The target is a putative type IV secretion system lipoprotein, VirB7, from Ignavibacteriota, or possibly one domain of it.

Target sequence: MKRIILLLFALLLVTSCSKKEEKFEAFGAEAFAFDIGDGTAEVNATVRVKGFTQTEKDNIYKAAVAYEVDLVKPDSTIRKSVFKFIQKDEKNEPINDVALDTQFSLDSTYKAGTYTLIYRIADKNSDNTLETKVNFDLEW

The binder is a nanobody, numbered sequentially along its chain rather than by an antibody scheme.

Starting sequence: QVQLQESGGGLVQPGGSLRLSCAASGSTSGIRFMGWYRQPPGKQREWVATILANGQTNYADSVKGRFAISRDNAKNTVYLQMNDLKPEDTAVYYCNAPESGVRSWGQGTQVTVSS

Predicted complex (target, then binder):
């Protein structure tokens, strides 16, 4: 009776640990427009991802996350692919998250208002993808 | 708060070189974007170059191939190597890290290219 209960409890702990793989998801999104003063604005944005597949060899951990960013204007029209990159990270320990930094400029033809960045994100070490959005305000 | 200090400006002849420094102090751990900007005499401030935390660099067309931005994370310092300088590069040069709360401009460093 007590030995069987102990074995079942130990089995549950083992199966519980094997089920702790992280979901591929985005978090910590920030975006900001910085008016330079010459009729242009610099847009800087970051989105973080976790739950990507990472490779390991000799305690070197590697991640690769591709992203492409589209801009939705206040009138709902879209400027495609304002930024794209493959972020590659390498550490001598497991990688917890990856930052997807983004920068592009807007000229004076862009009206003040609320804009949306759409991130299309792909884990290069798996078939996992995701899409996430972040807003920023442009003021002149 | 983050404080930025520009240095390394001076007077040089056309074709000469200078290296500008942007030393960051204070709460620097969140800096993901560092940029160089310049204000020519009688003109508005314009963007020159940016370095991202991942080492990616971007340049204005007018300086591409002549200027190189780099960073030393151990020193919290960003550099602008300026080669083949031209009279049109004459300006006050500023650095900035707007996502780190640095939204005002410092005093900058003067670069004068004159024969």
């Amino acid at each position: 009776m007590k030995r069987i209960i102990l074995l079942l409890f130990a089995l549950l702990l083992v199966t519980s640990c094997s089920k702790k793989e992280e979901k591929f998801e985005a978090f910590g999104a920030e975006a900001f427009a910085f008016d330079i003063g010459d009729g242009t604005a610099e847009v800087n944005a970051t989105v973080r991802v976790k739950g990507f597949t990472q490779t390991e060899k000799d305690n070197i951990y590697k991640a690769a996350v591709a992203y492409e960013v589209d801009l939705v204007k206040p009138d709902s029209t879209i400027r495609k692919s304002v930024f794209k990159f493959i972020q590659k990270d390498e550490k001598n320990e497991p990688i917890n998250d990856v930052a997807l930094d983004t920068q592009f400029s807007l000229d004076s033809t862009y009206k003040a208002g609320t804009y949306t960045l759409i991130y299309r994100i792909a884990d290069k070490n798996s078939d996992n993808t995701l899409e996430t959005k972040v807003n920023f305000d442009l003021e002149w | 708060q983050v404080q930025l200090q520009e240095s390394g400006g001076g007077l040089v002849q056309p074709g000469g070189s200078l290296r500008l420094s942007c030393a960051a102090s204070g709460s620097t751990s969140g800096i993901r974007f560092m940029g160089w900007y310049r204000q020519p005499p009688g003109k508005q401030r314009e963007w020159v170059a940016t370095i991202l935390a991942n080492g990616q660099t971007n340049y204005a067309d007018s300086v591409k191939g002549r200027f190189a931005i780099s960073r030393d994370n151990a020193k919290n310092t960003v550099y602008l190597q300026m080669n083949d300088l031209k009279p049109e590069d004459t300006a006050v040069y500023y650095c900035n890290a707007p996502e780190s709360g640095v939204r005002s401009w410092g005093q900058g460093t003067q670069v004068t290219v004159s024969s």

The target's site lies mostly on strands, mixing aromatic residues (F32, F34, F83, F85) with acidic ones (E30, E42, D101) and amides (N44, Q87, Q103). All structures and binding outcomes here are computed predictions, not observations. Each variant changes the binder and is compared with the reference, the best design so far.

Q: Is R103E predicted to make the binder bind better?

A: No, predicted binding is far worse. Neither side chain at this CDR3 position touches the target steadily, though binder T50 loses its hydrogen bond to target E42. The contacts explain little; swapping positive for negative charge may be unfavorable near an acidic site.

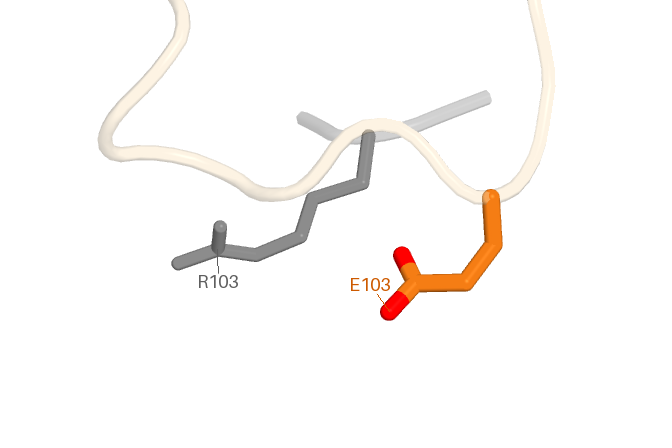
R103E, with the old binder laid onto the new pose: the old side chain is gray, the new one orange, and target residues, blue elsewhere, are too distant to appear. Only one of the repeated predictions is pictured each time, with dashes for its possible hydrogen bonds; the text follows the consensus of the predictions, so the two can differ.

Q: In the model, does R32Q tighten or loosen the complex?

A: It loosens the modelled complex greatly. In CDR1, R32 rests against target D101 and forms a salt bridge with it, despite the like charge of target R48 nearby. Neutral glutamine cannot keep that ion pair, which may be why the variant has no reliable placement.

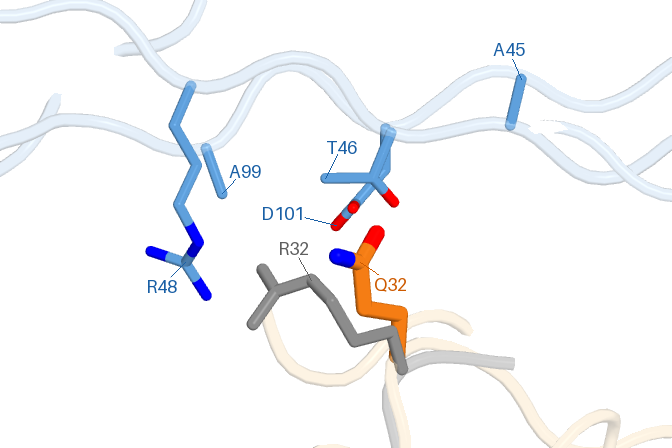
R32Q laid onto the earlier pose, with target R48 and D101.

Q: What is the predicted effect of F33L on binding?

A: Strongly negative. This CDR1 ring lies against target N44, A45, D101 and T102. With leucine, the binding arrangement becomes uncertain, suggesting that a greasy side chain needs the ring's breadth to cover this patch.

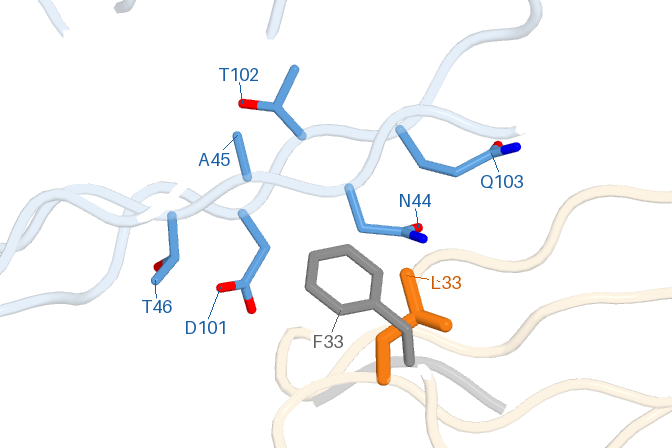
F33L beside target N44, A45, D101 and T102.

Q: Is N54G+V102S predicted to outperform the reference?

A: Yes, and it becomes the new reference. In CDR2, N54's hydrogen bond to target Q87 gives way to a glycine that only grazes target Q87 and D101. Position 102, in CDR3, makes no lasting contact either way. Binder S100 now meets target F32, while binder F33 leaves target T102 and binder T50 loses its bond to target E42. Glycine may let the loop settle more easily, but neither change can be credited alone.

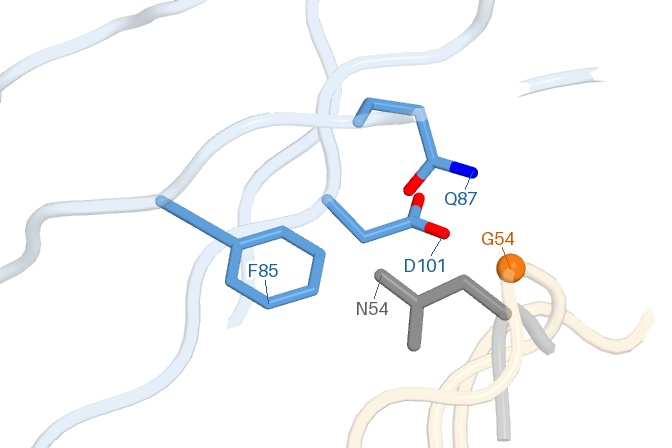
N54G near target F85, Q87 and D101.

Q: Does E99D improve predicted binding?

A: No, predicted binding falls sharply. In CDR3, E99 only brushes target F32, whereas aspartate presses against it. Binder S100 loses that same ring, and binder Q56 loses target F83. The shorter side chain perhaps holds its charge awkwardly close to the aromatic surface and disturbs the loop.

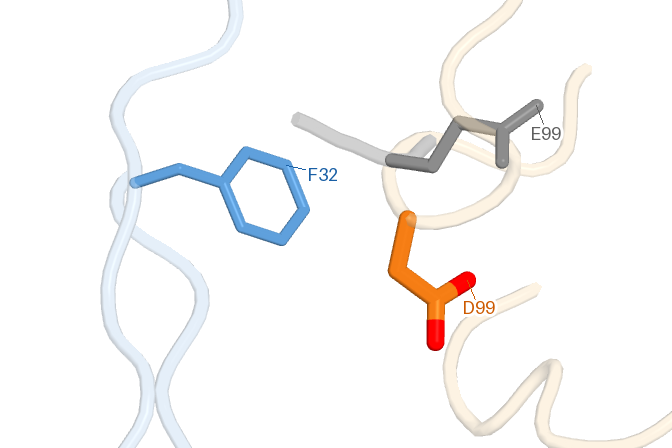
E99D beside target F32.

Q: Does N96F tighten or loosen the modelled complex?

A: It loosens it greatly in the model. N96, at the base of CDR3, sits against target F34. An aromatic partner might seem suitable, but no dependable pose emerges; there is probably too little room for another ring.

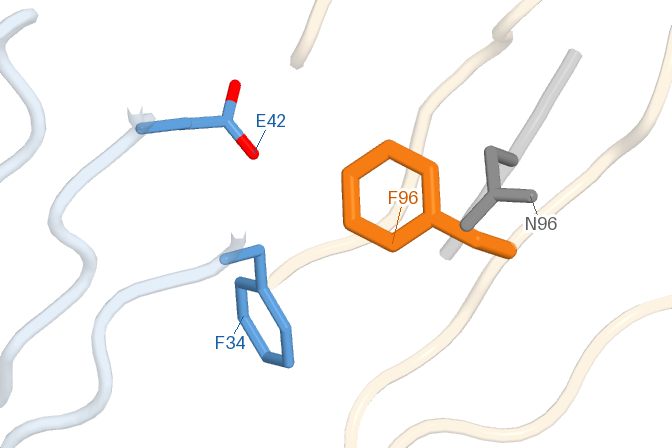
N96F with target F34 and E42.

Q: What does F33E+P98G do to predicted binding?

A: The effect is strongly negative, and the binder's placement is uncertain. Binder F33 had covered target N44, A45 and D101, and P98 in CDR3 had covered target F32 and F34. Glutamate brings negative charge toward an acid, while glycine removes packing and stiffness. Either or both could be responsible.

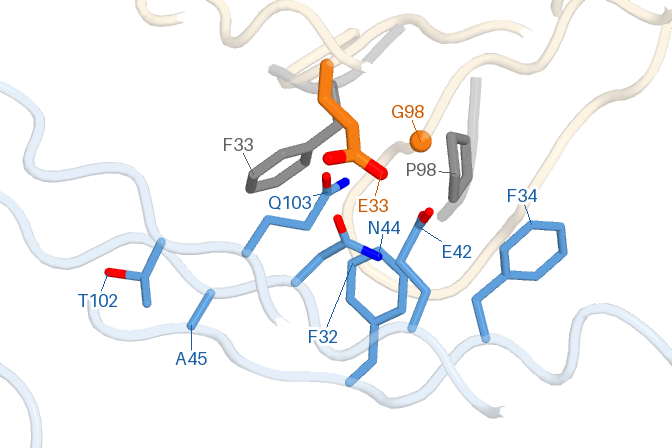
F33E+P98G laid onto the earlier pose, with target F32, F34, N44 and A45.

Q: Is it correct that Q56F outperforms the reference in the model?

A: Correct; predicted binding improves, and the change is kept. Both side chains at this CDR2 position touch target F83 and F85, but phenylalanine offers them a broad nonpolar face, probably a better match than an amide. Binder L52 also reaches target F83, while binder F33 loses contact with target D101.

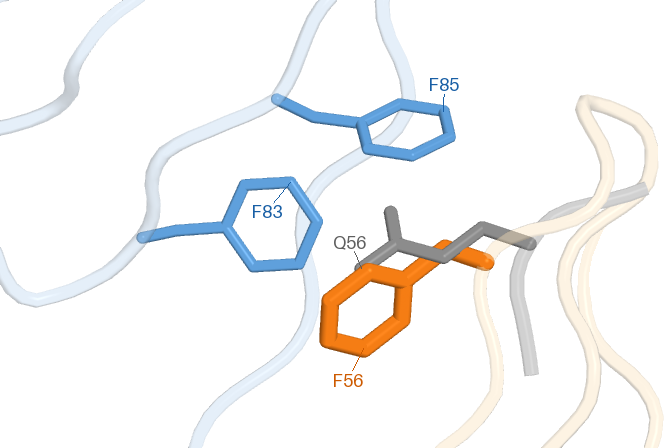
Q56F against target F83 and F85.

Q: Is F56V expected to bind better?

A: No, it is expected to bind far worse. Valine keeps target F85 but loses F83, as does binder L52. Binder F33 regains target D101, yet valine seems too short to serve this aromatic patch.

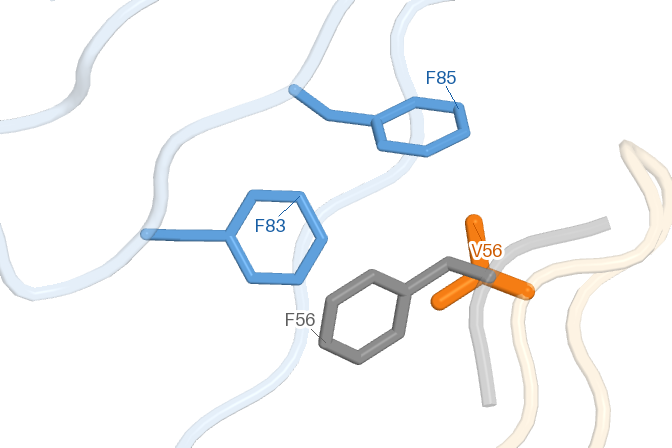
F56V with target F83 and F85.

Q: In the model, does F56L tighten or loosen the complex?

A: Neither; predicted binding is about the same, so F56 stays. Leucine also gives up target F83, but touches target F85 and D101 and hydrogen-bonds to D101 through its backbone. Binder R32 moves its salt bridge from target D101 to E30, away from target R48, and binder F33 gains target E30 and T46. This shifted arrangement may compensate for the missing ring.

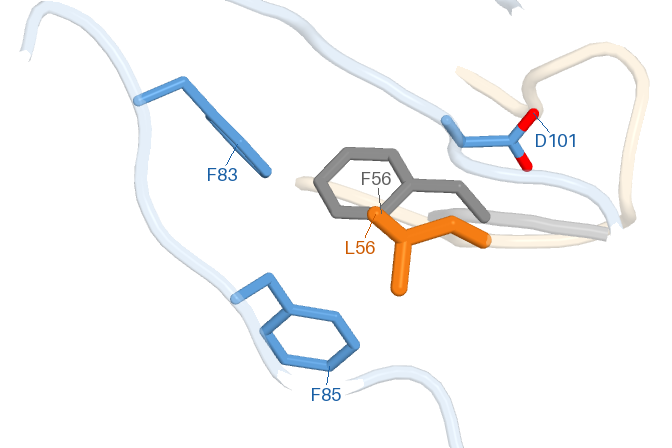
F56L, with the old binder laid onto the new pose, near target F83, F85 and D101.

Q: What is the predicted effect of P98T?

A: Positive, and this variant becomes the reference. Threonine keeps target F34 but releases F32. Binder S100 gains a hydrogen bond to target E30, binder R103 reaches target F34, and binder F33 returns to target D101, although binder Y37 leaves target I36. Replacing rigid proline plausibly lets neighboring CDR3 residues fit better.

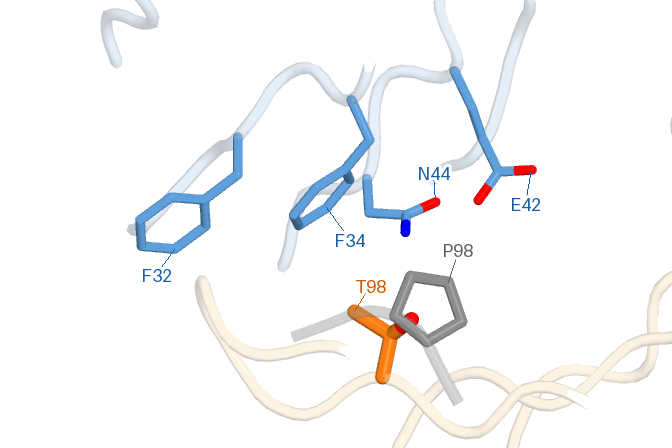
P98T with target F32, F34, E42 and N44.

Q: Is T98W predicted to outperform the reference?

A: No, it underperforms in the model. Tryptophan trades target F34 for F32 and N44. Binder F33, Y37 and W105 gain contacts, but binder S100 loses target F32, F33 loses target A45, and G54 loses its backbone bond to target Q87. The bulky ring appears to displace useful neighbors.

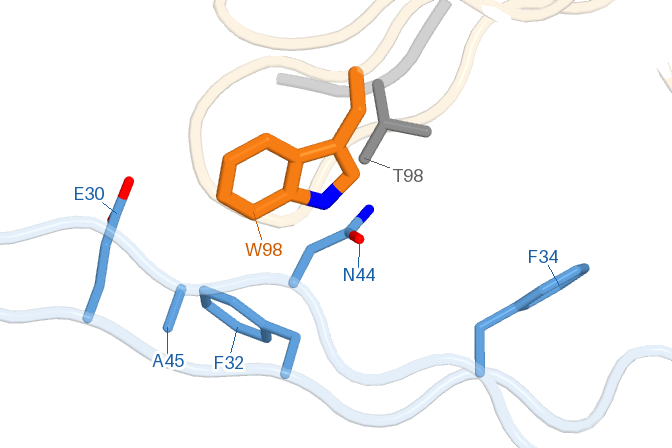
T98W among target F32, F34 and N44.

Q: Does F33L+G54Y make predicted binding better?

A: No, predicted binding is far worse, with no trustworthy pose. The reference has F33 against target N44, A45, D101 and Q103, and G54's backbone bonded to target Q87. F33L was already damaging alone, so tyrosine's own effect is unknown; it does not rescue the variant.

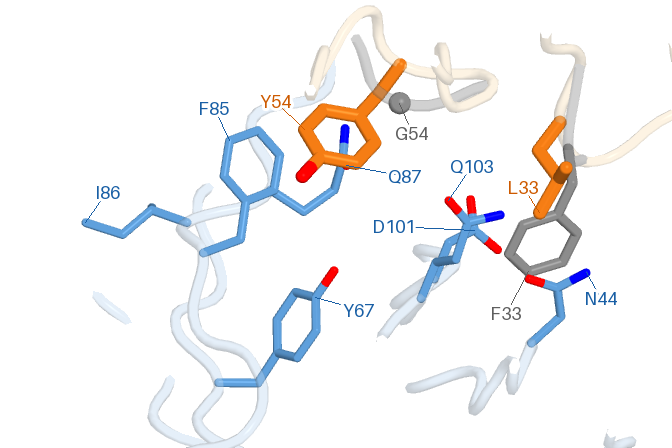
F33L+G54Y laid onto the earlier pose, with target N44, Q87, D101 and Q103.

Q: Does S100D tighten or loosen the modelled complex?

A: It loosens it greatly in the model, leaving the placement uncertain. In CDR3, S100 hydrogen-bonds to target E30 and rests on target F32. Aspartate replaces a hydrogen-bond donor with a negative charge that E30 would likely repel.

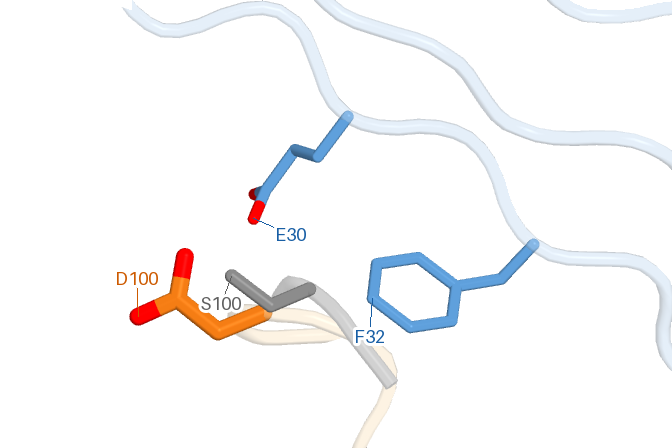
S100D laid onto the earlier pose, beside target E30 and F32.

Q: What is the predicted effect of T50S?

A: About neutral, so T50 stays. Serine keeps this CDR2 position's hydrogen bond to target Q103 but loses the packing, while binder L52 gains target T102 and Q103. The methyl group seems dispensable, perhaps because its neighbor compensates.

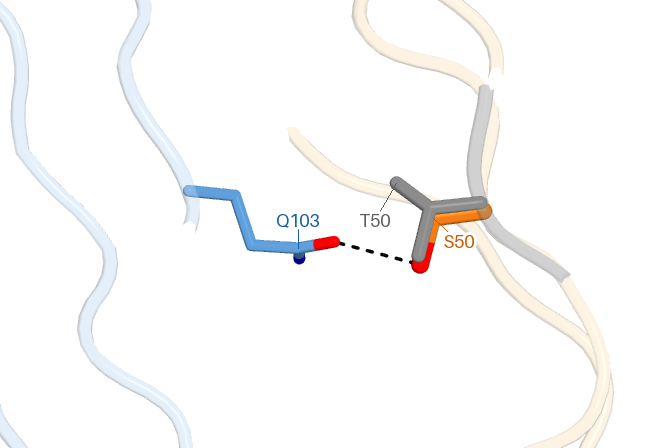
T50S beside target Q103.

The best design carries N54G+Q56F+P98T+V102S. It is predicted to bind far better than the start, with a confidently modelled interface.

Final sequence: QVQLQESGGGLVQPGGSLRLSCAASGSTSGIRFMGWYRQPPGKQREWVATILAGGFTNYADSVKGRFAISRDNAKNTVYLQMNDLKPEDTAVYYCNATESGSRSWGQGTQVTVSS

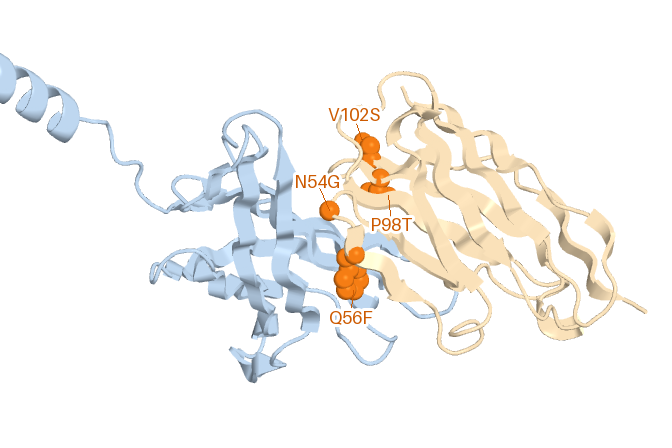
The final complex, with the target pale blue, the binder pale orange and the changed side chains as orange spheres.

The predictions favor a binder that covers the target's aromatic patches and complements its acids. In CDR1, they favor a positive R32 paired with target D101 and an aromatic F33 over target N44 and A45. In CDR2, they favor a sizeable hydrophobic residue at 56, phenylalanine or leucine, by target F85, and accept either small hydroxyl side chain at 50 for target Q103. G54 bonds to target Q87 through its backbone, though its benefit is inseparable from that of V102S.

In CDR3, the model prefers a compact T98 on target F34, the S100 hydroxyl for target E30, and R103, which in the final complex forms a salt bridge with target E42. Framework Y37 and Q44 contact target E42 and the G37–D38 loop, respectively, but their importance is untested. The predictions disfavor acids at binder positions 100 and 103, shortening E99, bulky rings at 96 or 98, valine at 56, and giving up R32's charge or F33's ring.